User: The target is sirohydrochlorin cobaltochelatase, from Archaea, and the binder is a small designed protein. Binding effects and structures here are all model predictions, not experimental findings.
Target sequence: MEDVVALLIYHGSTLDFQKENARKMTEALKKRNMFADVYYSFMNVNKPSIREALREIARKGHRKVVAIPVFLSEGAHTVHDIPKELGVQGREKEEIVDVDGIKLKVIYASTIGFDERIADILIERGREAVNKAENAKNRKEE
Starting binder, the first baseline: QSLLERMEQISQAMDEISDLLLEVLERLEEELKKSGGKNSGELEKKIKAIKKAMDAISDMSKANGDAMGAVLEAQ
Sort p.Asp15Val/p.Met54Leu/p.Asp59Glu into one of three bins: stronger binder, weaker binder, or no change.

Expert: Weaker binder, by a wide predicted margin, so the baseline stays. In the baseline, Asp15 on the binder's helix 1 hydrogen-bonds to target His11 and His77. On helix 2, Met54 packs against target His80, and Asp59 forms a salt bridge with target Lys84. The variant has no reliable modelled pose, so its new contacts can't be read. A likely factor is that Val15 can't replace the polar, charged partner the histidines had, but the three mutations aren't separated.

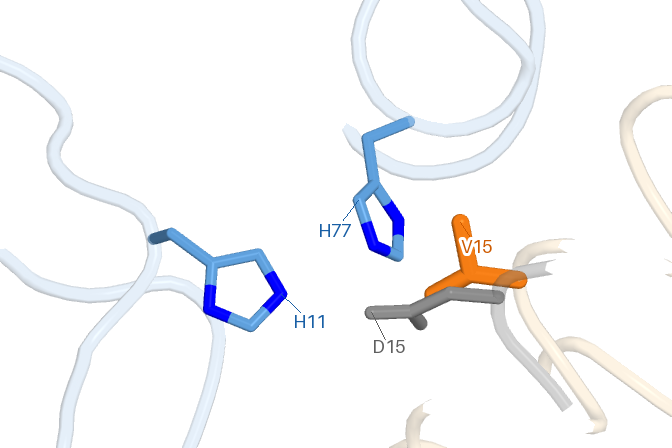
Close-up of p.Asp15Val with target His11 and His77; the old side chain is gray, the new one orange and the target's residues blue. Only one of the repeated predictions is pictured each time, with dashes for its possible hydrogen bonds; the text follows the consensus of the predictions, so the two can differ.

User: Is p.Ser58His/p.Ser61Asn/p.Gly65Val a favourable change for binding the target?

Expert: No, it is predicted to be strongly unfavourable, and the baseline is kept. All three positions are on helix 2. Ser58 hydrogen-bonds to target Asp81, Ser61 bonds to target Asn44 through both backbone and side chain, and Gly65 reaches Asn44 through its backbone. With the mutations, the model no longer places the binder with confidence. All three new side chains are bulkier, which may crowd a close-fitting stretch, though which one matters most is unknown.

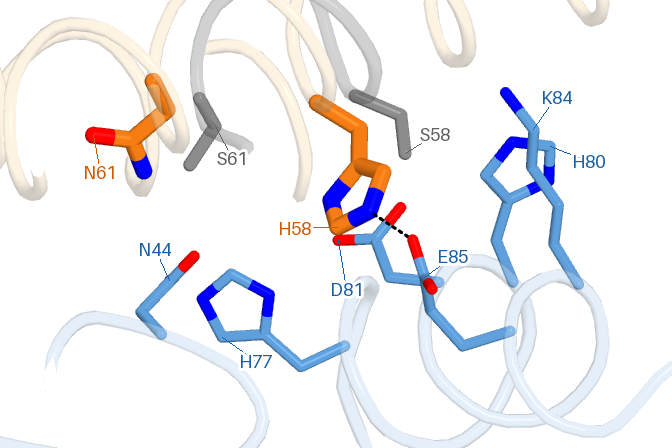
Close-up of p.Ser58His and p.Ser61Asn, with target Asn44, His77, His80, Asp81, Lys84 and Glu85.

User: Could p.Asp19Glu/p.Ser58Trp weaken the interaction with the target?

Expert: Unlikely; the prediction is stronger binding, and this variant becomes the baseline. Glu19, on helix 1, keeps Asp19's hydrogen bond to the backbone of target Ala76 and also packs against Gly75 and Ala76. Trp58 gives up the small serine's bond to target Asp81, but lies against Met43, Asn44, Asp81, Lys84 and Glu85 and hydrogen-bonds to Glu85. Nearby, binder Lys62 now packs on target Glu85, and binder Asp66 forms a salt bridge with target Lys47. The larger surface of tryptophan probably helps, but the two mutations came together.

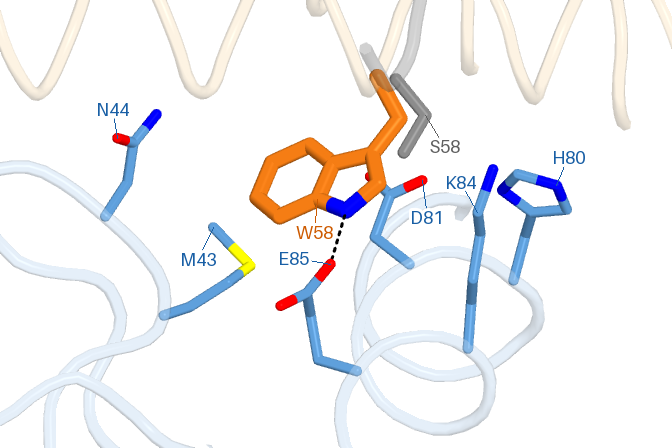
Close-up of p.Ser58Trp, with target Met43, Asn44, His80, Asp81, Lys84 and Glu85.

User: Is the p.Asp15Asn/p.Leu22Phe/p.Glu23Ala variant a stronger or weaker binder than the baseline?

Expert: Weaker, according to the predictions, so it isn't carried forward. All three mutations are on helix 1. Asn15 keeps the hydrogen bond to target His77 that Asp15 makes in this baseline. Phe22 covers the same target residues as Leu22: Gly75, Ala76 and Val79. Position 23 has no lasting contact before or after. Trp58 loses its packing on target Asn44. Asparagine lacks aspartate's negative charge, which may matter beside a histidine, but the contacts alone don't settle it.

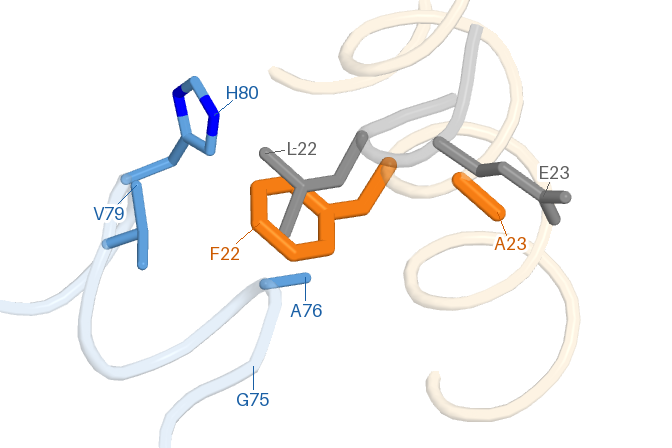
Close-up of p.Leu22Phe and p.Glu23Ala, with target Gly75, Ala76, Val79 and His80.

User: Would p.Ser18Ala/p.Glu29Gln/p.Gly69Ala make the binder better?

Expert: Probably, yes; it is predicted to be stronger and becomes the baseline. The contacts hardly explain why. Position 18, on helix 1, only grazes target Ala76 with either residue. Position 29, further along that helix, has no steady contact with the target. Position 69, on helix 2, lightly brushes target Val45 both before and after. One possibility is that alanine, which favours helices more than glycine does, steadies helix 2 at position 69.

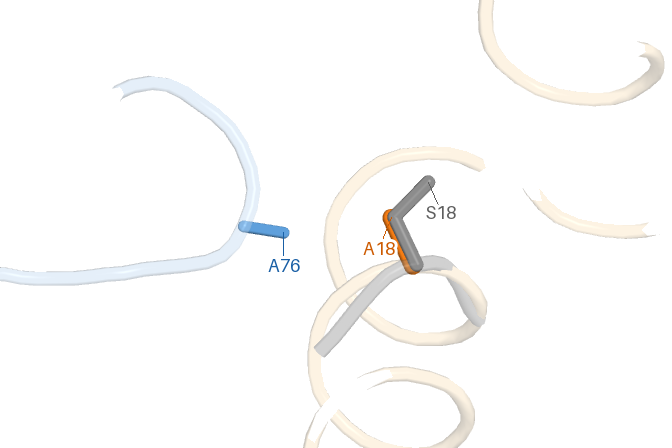
Close-up of p.Ser18Ala, with target Ala76.

User: Pick the right word for the binding of p.Ser2Thr/p.Ser11Asp/p.Leu22Phe: stronger or weaker?

Expert: Weaker, on the model's ranking, and the baseline stands. Position 2, in the loop before helix 1, doesn't touch the target. Asp11, on helix 1, comes just within reach of target Asn44, where Ser11 made no contact. Phe22 again matches Leu22's packing on Gly75, Ala76 and Val79. Elsewhere, Glu8 packs on target Thr14 and Asp15 gains a bond to His11, while Trp58 loses packing on Asn44 and Ser61 loses a hydrogen bond to it. Those losses may outweigh the gains, but no single mutation can be blamed.

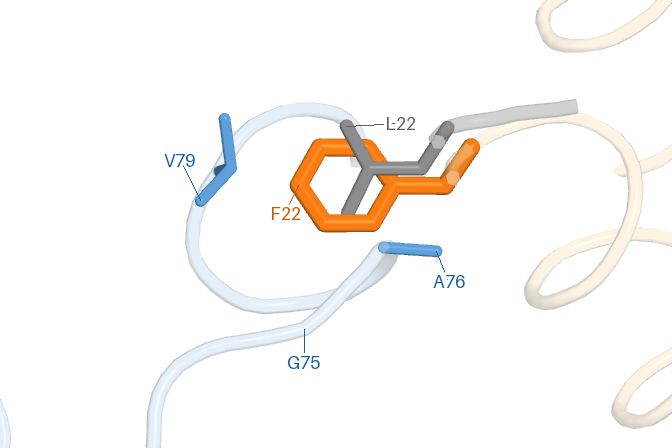
Close-up of p.Leu22Phe, with target Gly75, Ala76 and Val79.

User: Stronger binder, weaker binder or no change: where does p.Glu19Pro/p.Lys62Glu/p.Ala69Ser belong?

Expert: Weaker binder, with a large predicted drop; the baseline is unchanged. Glu19 packs on target Gly75 and Ala76 and bonds to Ala76's backbone. Lys62, on helix 2, packs on target Glu85 and forms a salt bridge with it. Ala69 makes only a faint contact with Val45. The variant yields no dependable pose. Proline tends to break a helix, and Glu62 would set negative against negative at Glu85, so either could plausibly do the damage.

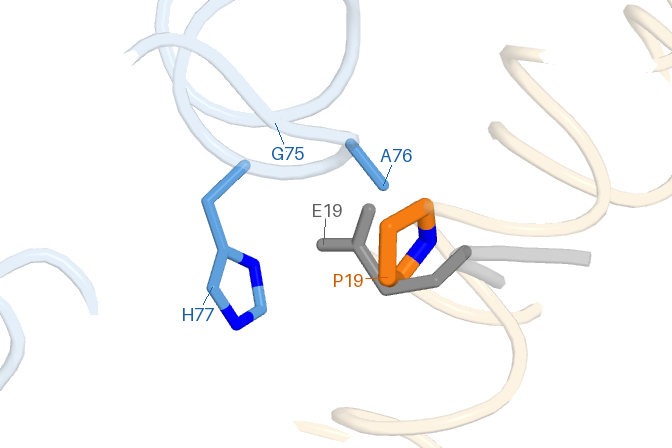
Close-up of p.Glu19Pro, the variant laid onto the earlier design's pose, with target Gly75, Ala76 and His77.

User: Is p.Asp15Asn/p.Leu72Thr favourable for binding the target?

Expert: No, the prediction is unfavourable, and the baseline is kept. Asn15 again holds the hydrogen bond to target His77. Near the end of helix 2, Leu72 packs against target Thr14, whereas Thr72 scarcely reaches it. Ser61 also loses a hydrogen bond to target Asn44. Threonine is smaller and more polar than leucine, which probably explains the thinner contact at Thr14, though the loss of charge at position 15 may contribute as well.

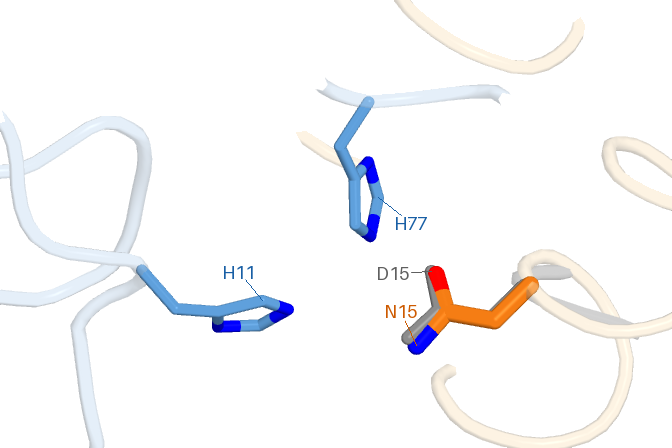
Close-up of p.Asp15Asn, with target His11 and His77.

User: Could p.Leu22Phe/p.Ala67Lys/p.Ala69Tyr weaken the interaction?

Expert: Unlikely; it is predicted to strengthen it, and this variant becomes the baseline. Phe22 keeps the packing on target Gly75, Ala76 and Val79. Lys67, on helix 2, has no steady target contact, as with Ala67. Tyr69 goes beyond alanine's light touch on Val45 and packs against target Lys47. In addition, Leu4 now packs on Thr14, Asp15 bonds to His11 as well as His77, and Met68 packs on Val45. Tyrosine's larger aromatic surface is a plausible contributor, but it isn't tested alone.

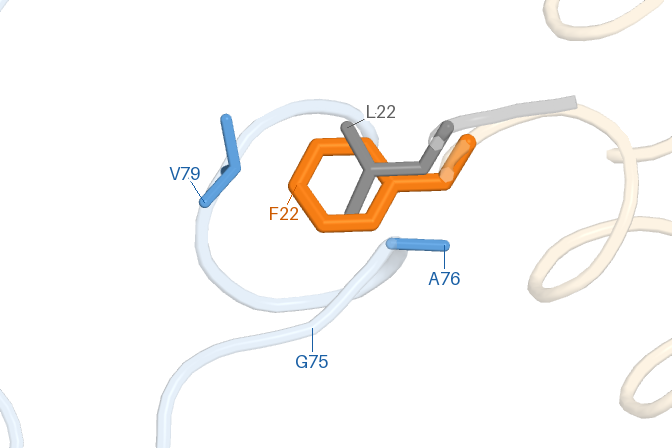
Close-up of p.Leu22Phe, with target Gly75, Ala76 and Val79.

User: Is p.Glu19Asp/p.Asp55Ser/p.Trp58Ser a stronger or weaker binder than the baseline?

Expert: Weaker, and the predicted loss is large, so the baseline remains. Asp19 only grazes target Ala76, where Glu19 packs and hydrogen-bonds. On helix 2, Asp55 bonds to target His80 and forms a salt bridge with Lys84; Ser55 keeps just a hydrogen bond to Lys84. Ser58 bonds to Asp81 but loses Trp58's packing on Met43, Asn44, Asp81 and Glu85, and Lys62 no longer packs on Glu85. Shorter, smaller side chains probably leave much of this surface uncovered.

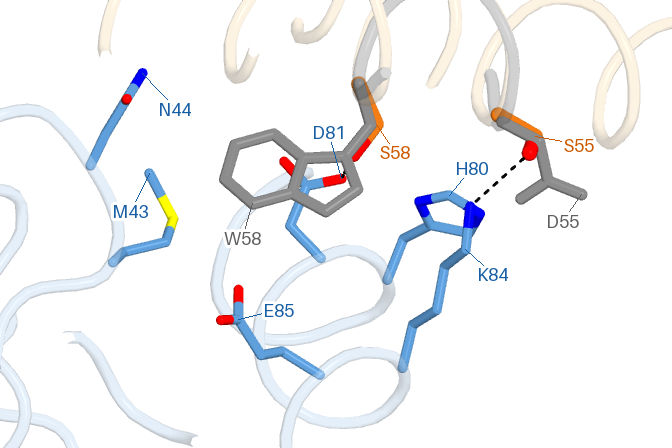
Close-up of p.Trp58Ser and p.Asp55Ser, with target Met43, Asn44, His80, Asp81, Lys84 and Glu85.

User: Would p.Glu8Leu/p.Glu19Ser make the binder better?

Expert: Probably not; it is predicted to be worse, and the baseline holds. Both positions are on helix 1. Glu8 hydrogen-bonds to and packs on target Thr14, but Leu8 has no steady contact. Ser19 likewise loses everything Glu19 had at Gly75 and Ala76. Asp15's bonds to both target histidines and Leu4's packing on Thr14 disappear too, while Asp55 and Trp58 gain packing on Lys84. Leucine can't hydrogen-bond through its side chain, and serine is short, so both changes may cost something.

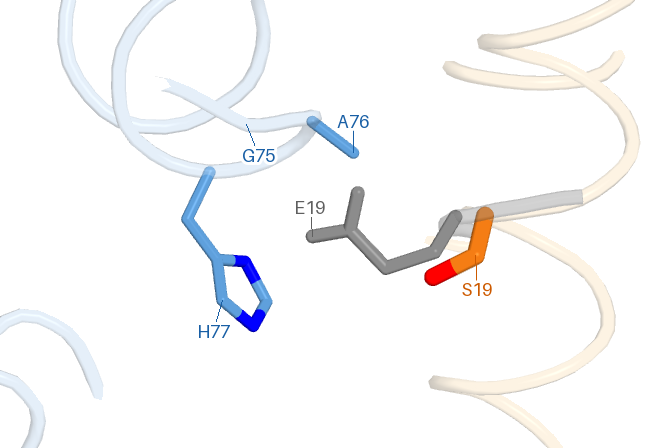
Close-up of p.Glu19Ser, with target Gly75, Ala76 and His77.

User: Stronger or weaker: which word fits the binding of p.Met54Val/p.Asp55Asn/p.Asp66Gln?

Expert: Weaker, by a large margin in the predictions; the baseline stays. All three are on helix 2. Val54 still packs on target His80, and Asn55 still hydrogen-bonds to His80 and Lys84, but without a salt bridge. Gln66 loses Asp66's salt bridge with target Lys47. Leu4's packing on Thr14, Trp58's on Asn44 and Asp59's salt bridge with Lys84 also go. Removing two negative charges that face target lysines is the likeliest cause.

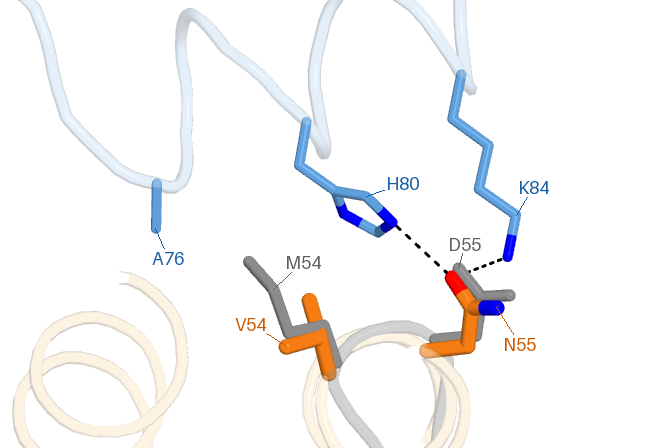
Close-up of p.Asp55Asn and p.Met54Val, with target Ala76, His80 and Lys84.

User: Which bin suits p.Met54Ser/p.Gly65Tyr/p.Tyr69Asn: stronger, weaker or no change?

Expert: Weaker binder, with a steep predicted decline, and the baseline is retained. Met54 packs on target His80, Gly65 sits lightly against Asn44 and Val45, and Tyr69 packs on Lys47. The variant's placement is too uncertain to read any replacement contacts. Tyr65 puts a large ring where there was no side chain, while Ser54 and Asn69 offer less surface, so crowding and lost packing are both possible.

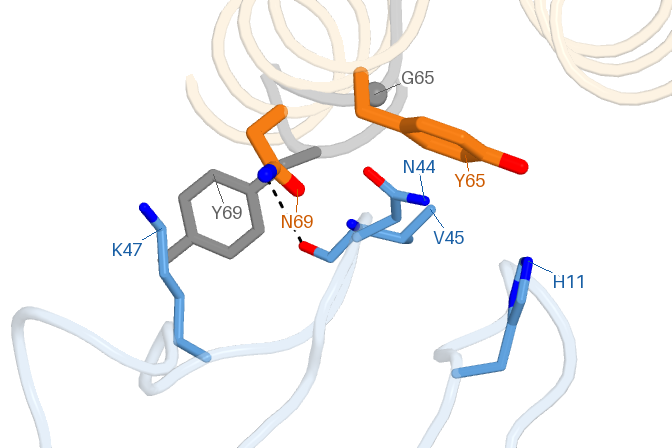
Close-up of p.Gly65Tyr and p.Tyr69Asn, with target His11, Asn44, Val45 and Lys47.

User: Is p.Leu4Gln/p.Asp55Ala/p.Gly65Glu a favourable change?

Expert: No, it is expected to be highly unfavourable, so the baseline doesn't move. Leu4, on helix 1, packs on target Thr14. Asp55 bonds to His80 and pairs with Lys84, and Gly65 lies close to Asn44 and Val45. Once more, no trustworthy pose emerges. Ala55 can't form a salt bridge with Lys84, which is a probable loss, but the polar Gln4 and the bulkier Glu65 may share the blame.

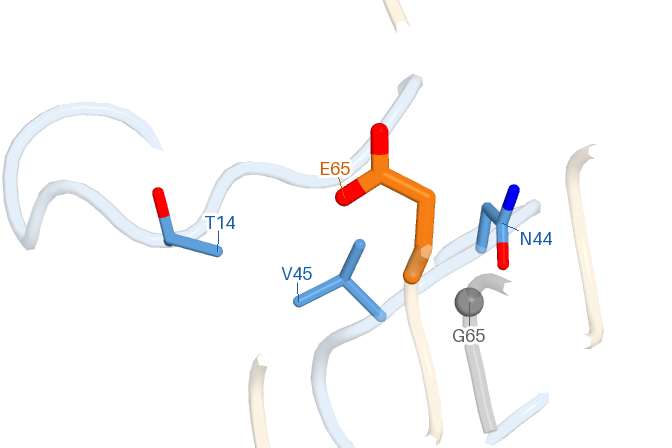
Close-up of p.Gly65Glu, with target Thr14, Asn44 and Val45.

User: Could p.Asp15Asn/p.Asp55Tyr/p.Trp58Asn weaken the interaction with the target?

Expert: Yes, the predictions show it much weaker, and the baseline is kept. Asn15 only skims target His11 and His77, losing Asp15's hydrogen bonds. Tyr55 packs on His80 and Lys84 but gives up the hydrogen bond and salt bridge there. Asn58 touches only Asp81 out of Trp58's broad set, and Lys62 stops packing on Glu85. Tyr69 gains packing on Val45. An aromatic ring at position 55 apparently doesn't make up for the missing negative charge, though position 58 changed too.

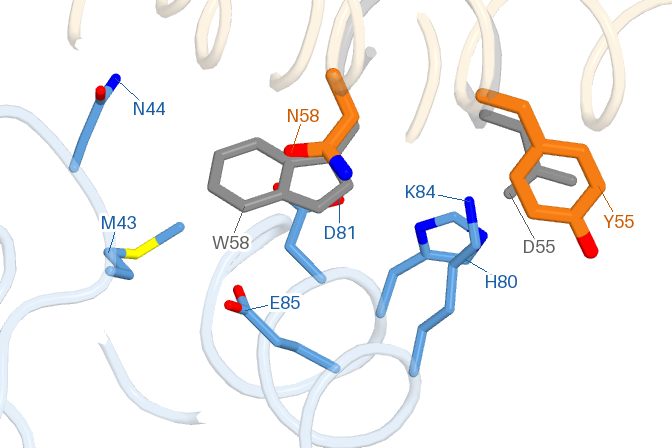
Close-up of p.Trp58Asn and p.Asp55Tyr, with target Met43, Asn44, His80, Asp81, Lys84 and Glu85.

User: Is p.Ser11Asp/p.Ile57Val stronger or weaker than the baseline?

Expert: Neither; it is predicted to be about on par, so the baseline isn't replaced. Asp11 just reaches target Asn44, which Ser11 doesn't. Position 57, on helix 2, has no steady target contact with either residue, and isoleucine to valine is a small change in size. Leu4's packing on Thr14 and a hydrogen bond from Ser61 to Asn44 are lost, apparently without much cost in this setting.

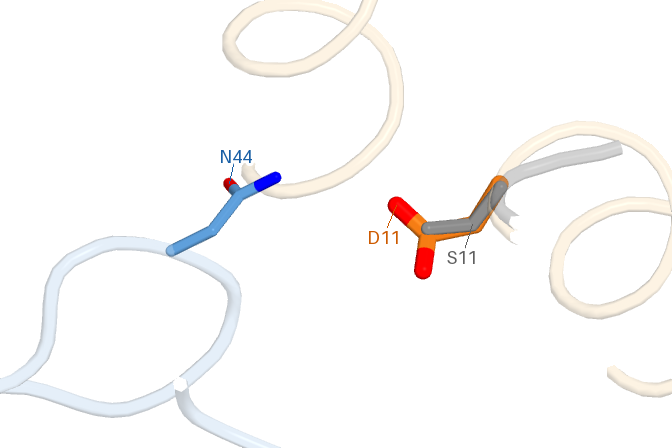
Close-up of p.Ser11Asp, with target Asn44.

User: Would p.Glu26Leu/p.Glu30Arg make the binder better?

Expert: Probably not; the predicted binding looks unchanged, and the baseline stands. Both positions are on helix 1, and neither has a steady target contact before or after, which fits the small effect even though the charges change. Asp55 gains packing on target Lys84, while Asp15 loses its hydrogen bond to His11.

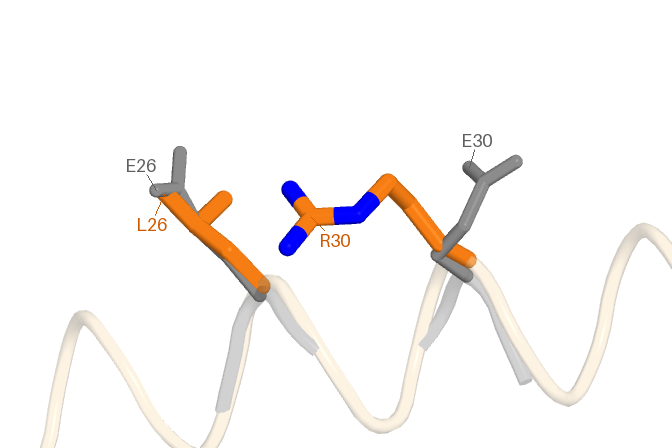
Close-up of p.Glu26Leu and p.Glu30Arg, with no target residue near enough to be drawn.

User: Which design is the overall best, and how does it compare with the start?

Expert: It is the baseline set by p.Leu22Phe/p.Ala67Lys/p.Ala69Tyr, which also carries Glu19, Trp58, Ala18, Gln29 from earlier steps. It is predicted to be far stronger than the starting design, with a confidently modelled interface.
Final binder: QSLLERMEQISQAMDEIAELLFEVLERLQEELKKSGGKNSGELEKKIKAIKKAMDAIWDMSKANGDKMYAVLEAQ

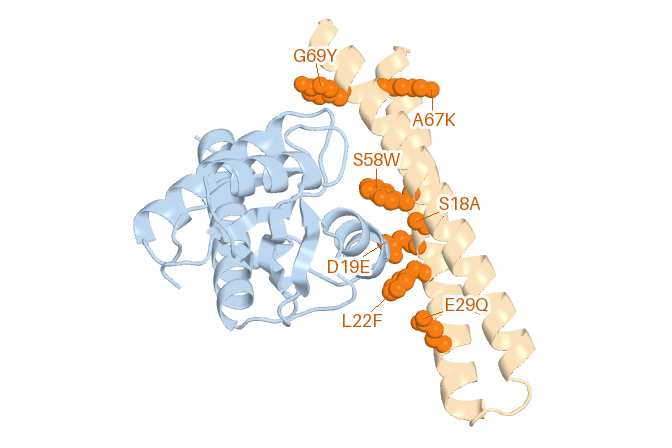
The whole final complex, with the target pale blue, the binder pale orange and the side chains that differ from the start shown as orange spheres.

User: What does this target want from a binder?

Expert: The predictions favor negative charge facing the target's histidines and lysines. That means Asp15 by His11 and His77, Asp55 by His80 and Lys84, Asp59 by Lys84, and Asp66 by Lys47. Every variant that replaces one of these ranks lower, always alongside other mutations. Lys62 suits the opposite charge on target Glu85.

Position 19 favors glutamate, long enough to pack on Gly75 and Ala76 while bonding to Ala76's backbone; aspartate, serine and proline all appear in weaker variants. Position 58 favors tryptophan's broad surface over serine, asparagine or, in the starting design, histidine. Tyr69 seems useful against Lys47, and Met54 against His80. Leu72 and Glu8 look worth keeping by Thr14; Leu4 packs there too, but losing that contact isn't always costly.

Gly65 is best left small: valine, tyrosine and glutamate all sit in much weaker variants. Ser61 bonds to Asn44 and is also safer unchanged. Position 22 accepts leucine or phenylalanine with the same contacts, so its effect stays unresolved. Positions 26, 30 and 57, away from the target, look tolerant of the changes tried. Because most mutations were tested in groups, these are leanings, not proofs for each residue.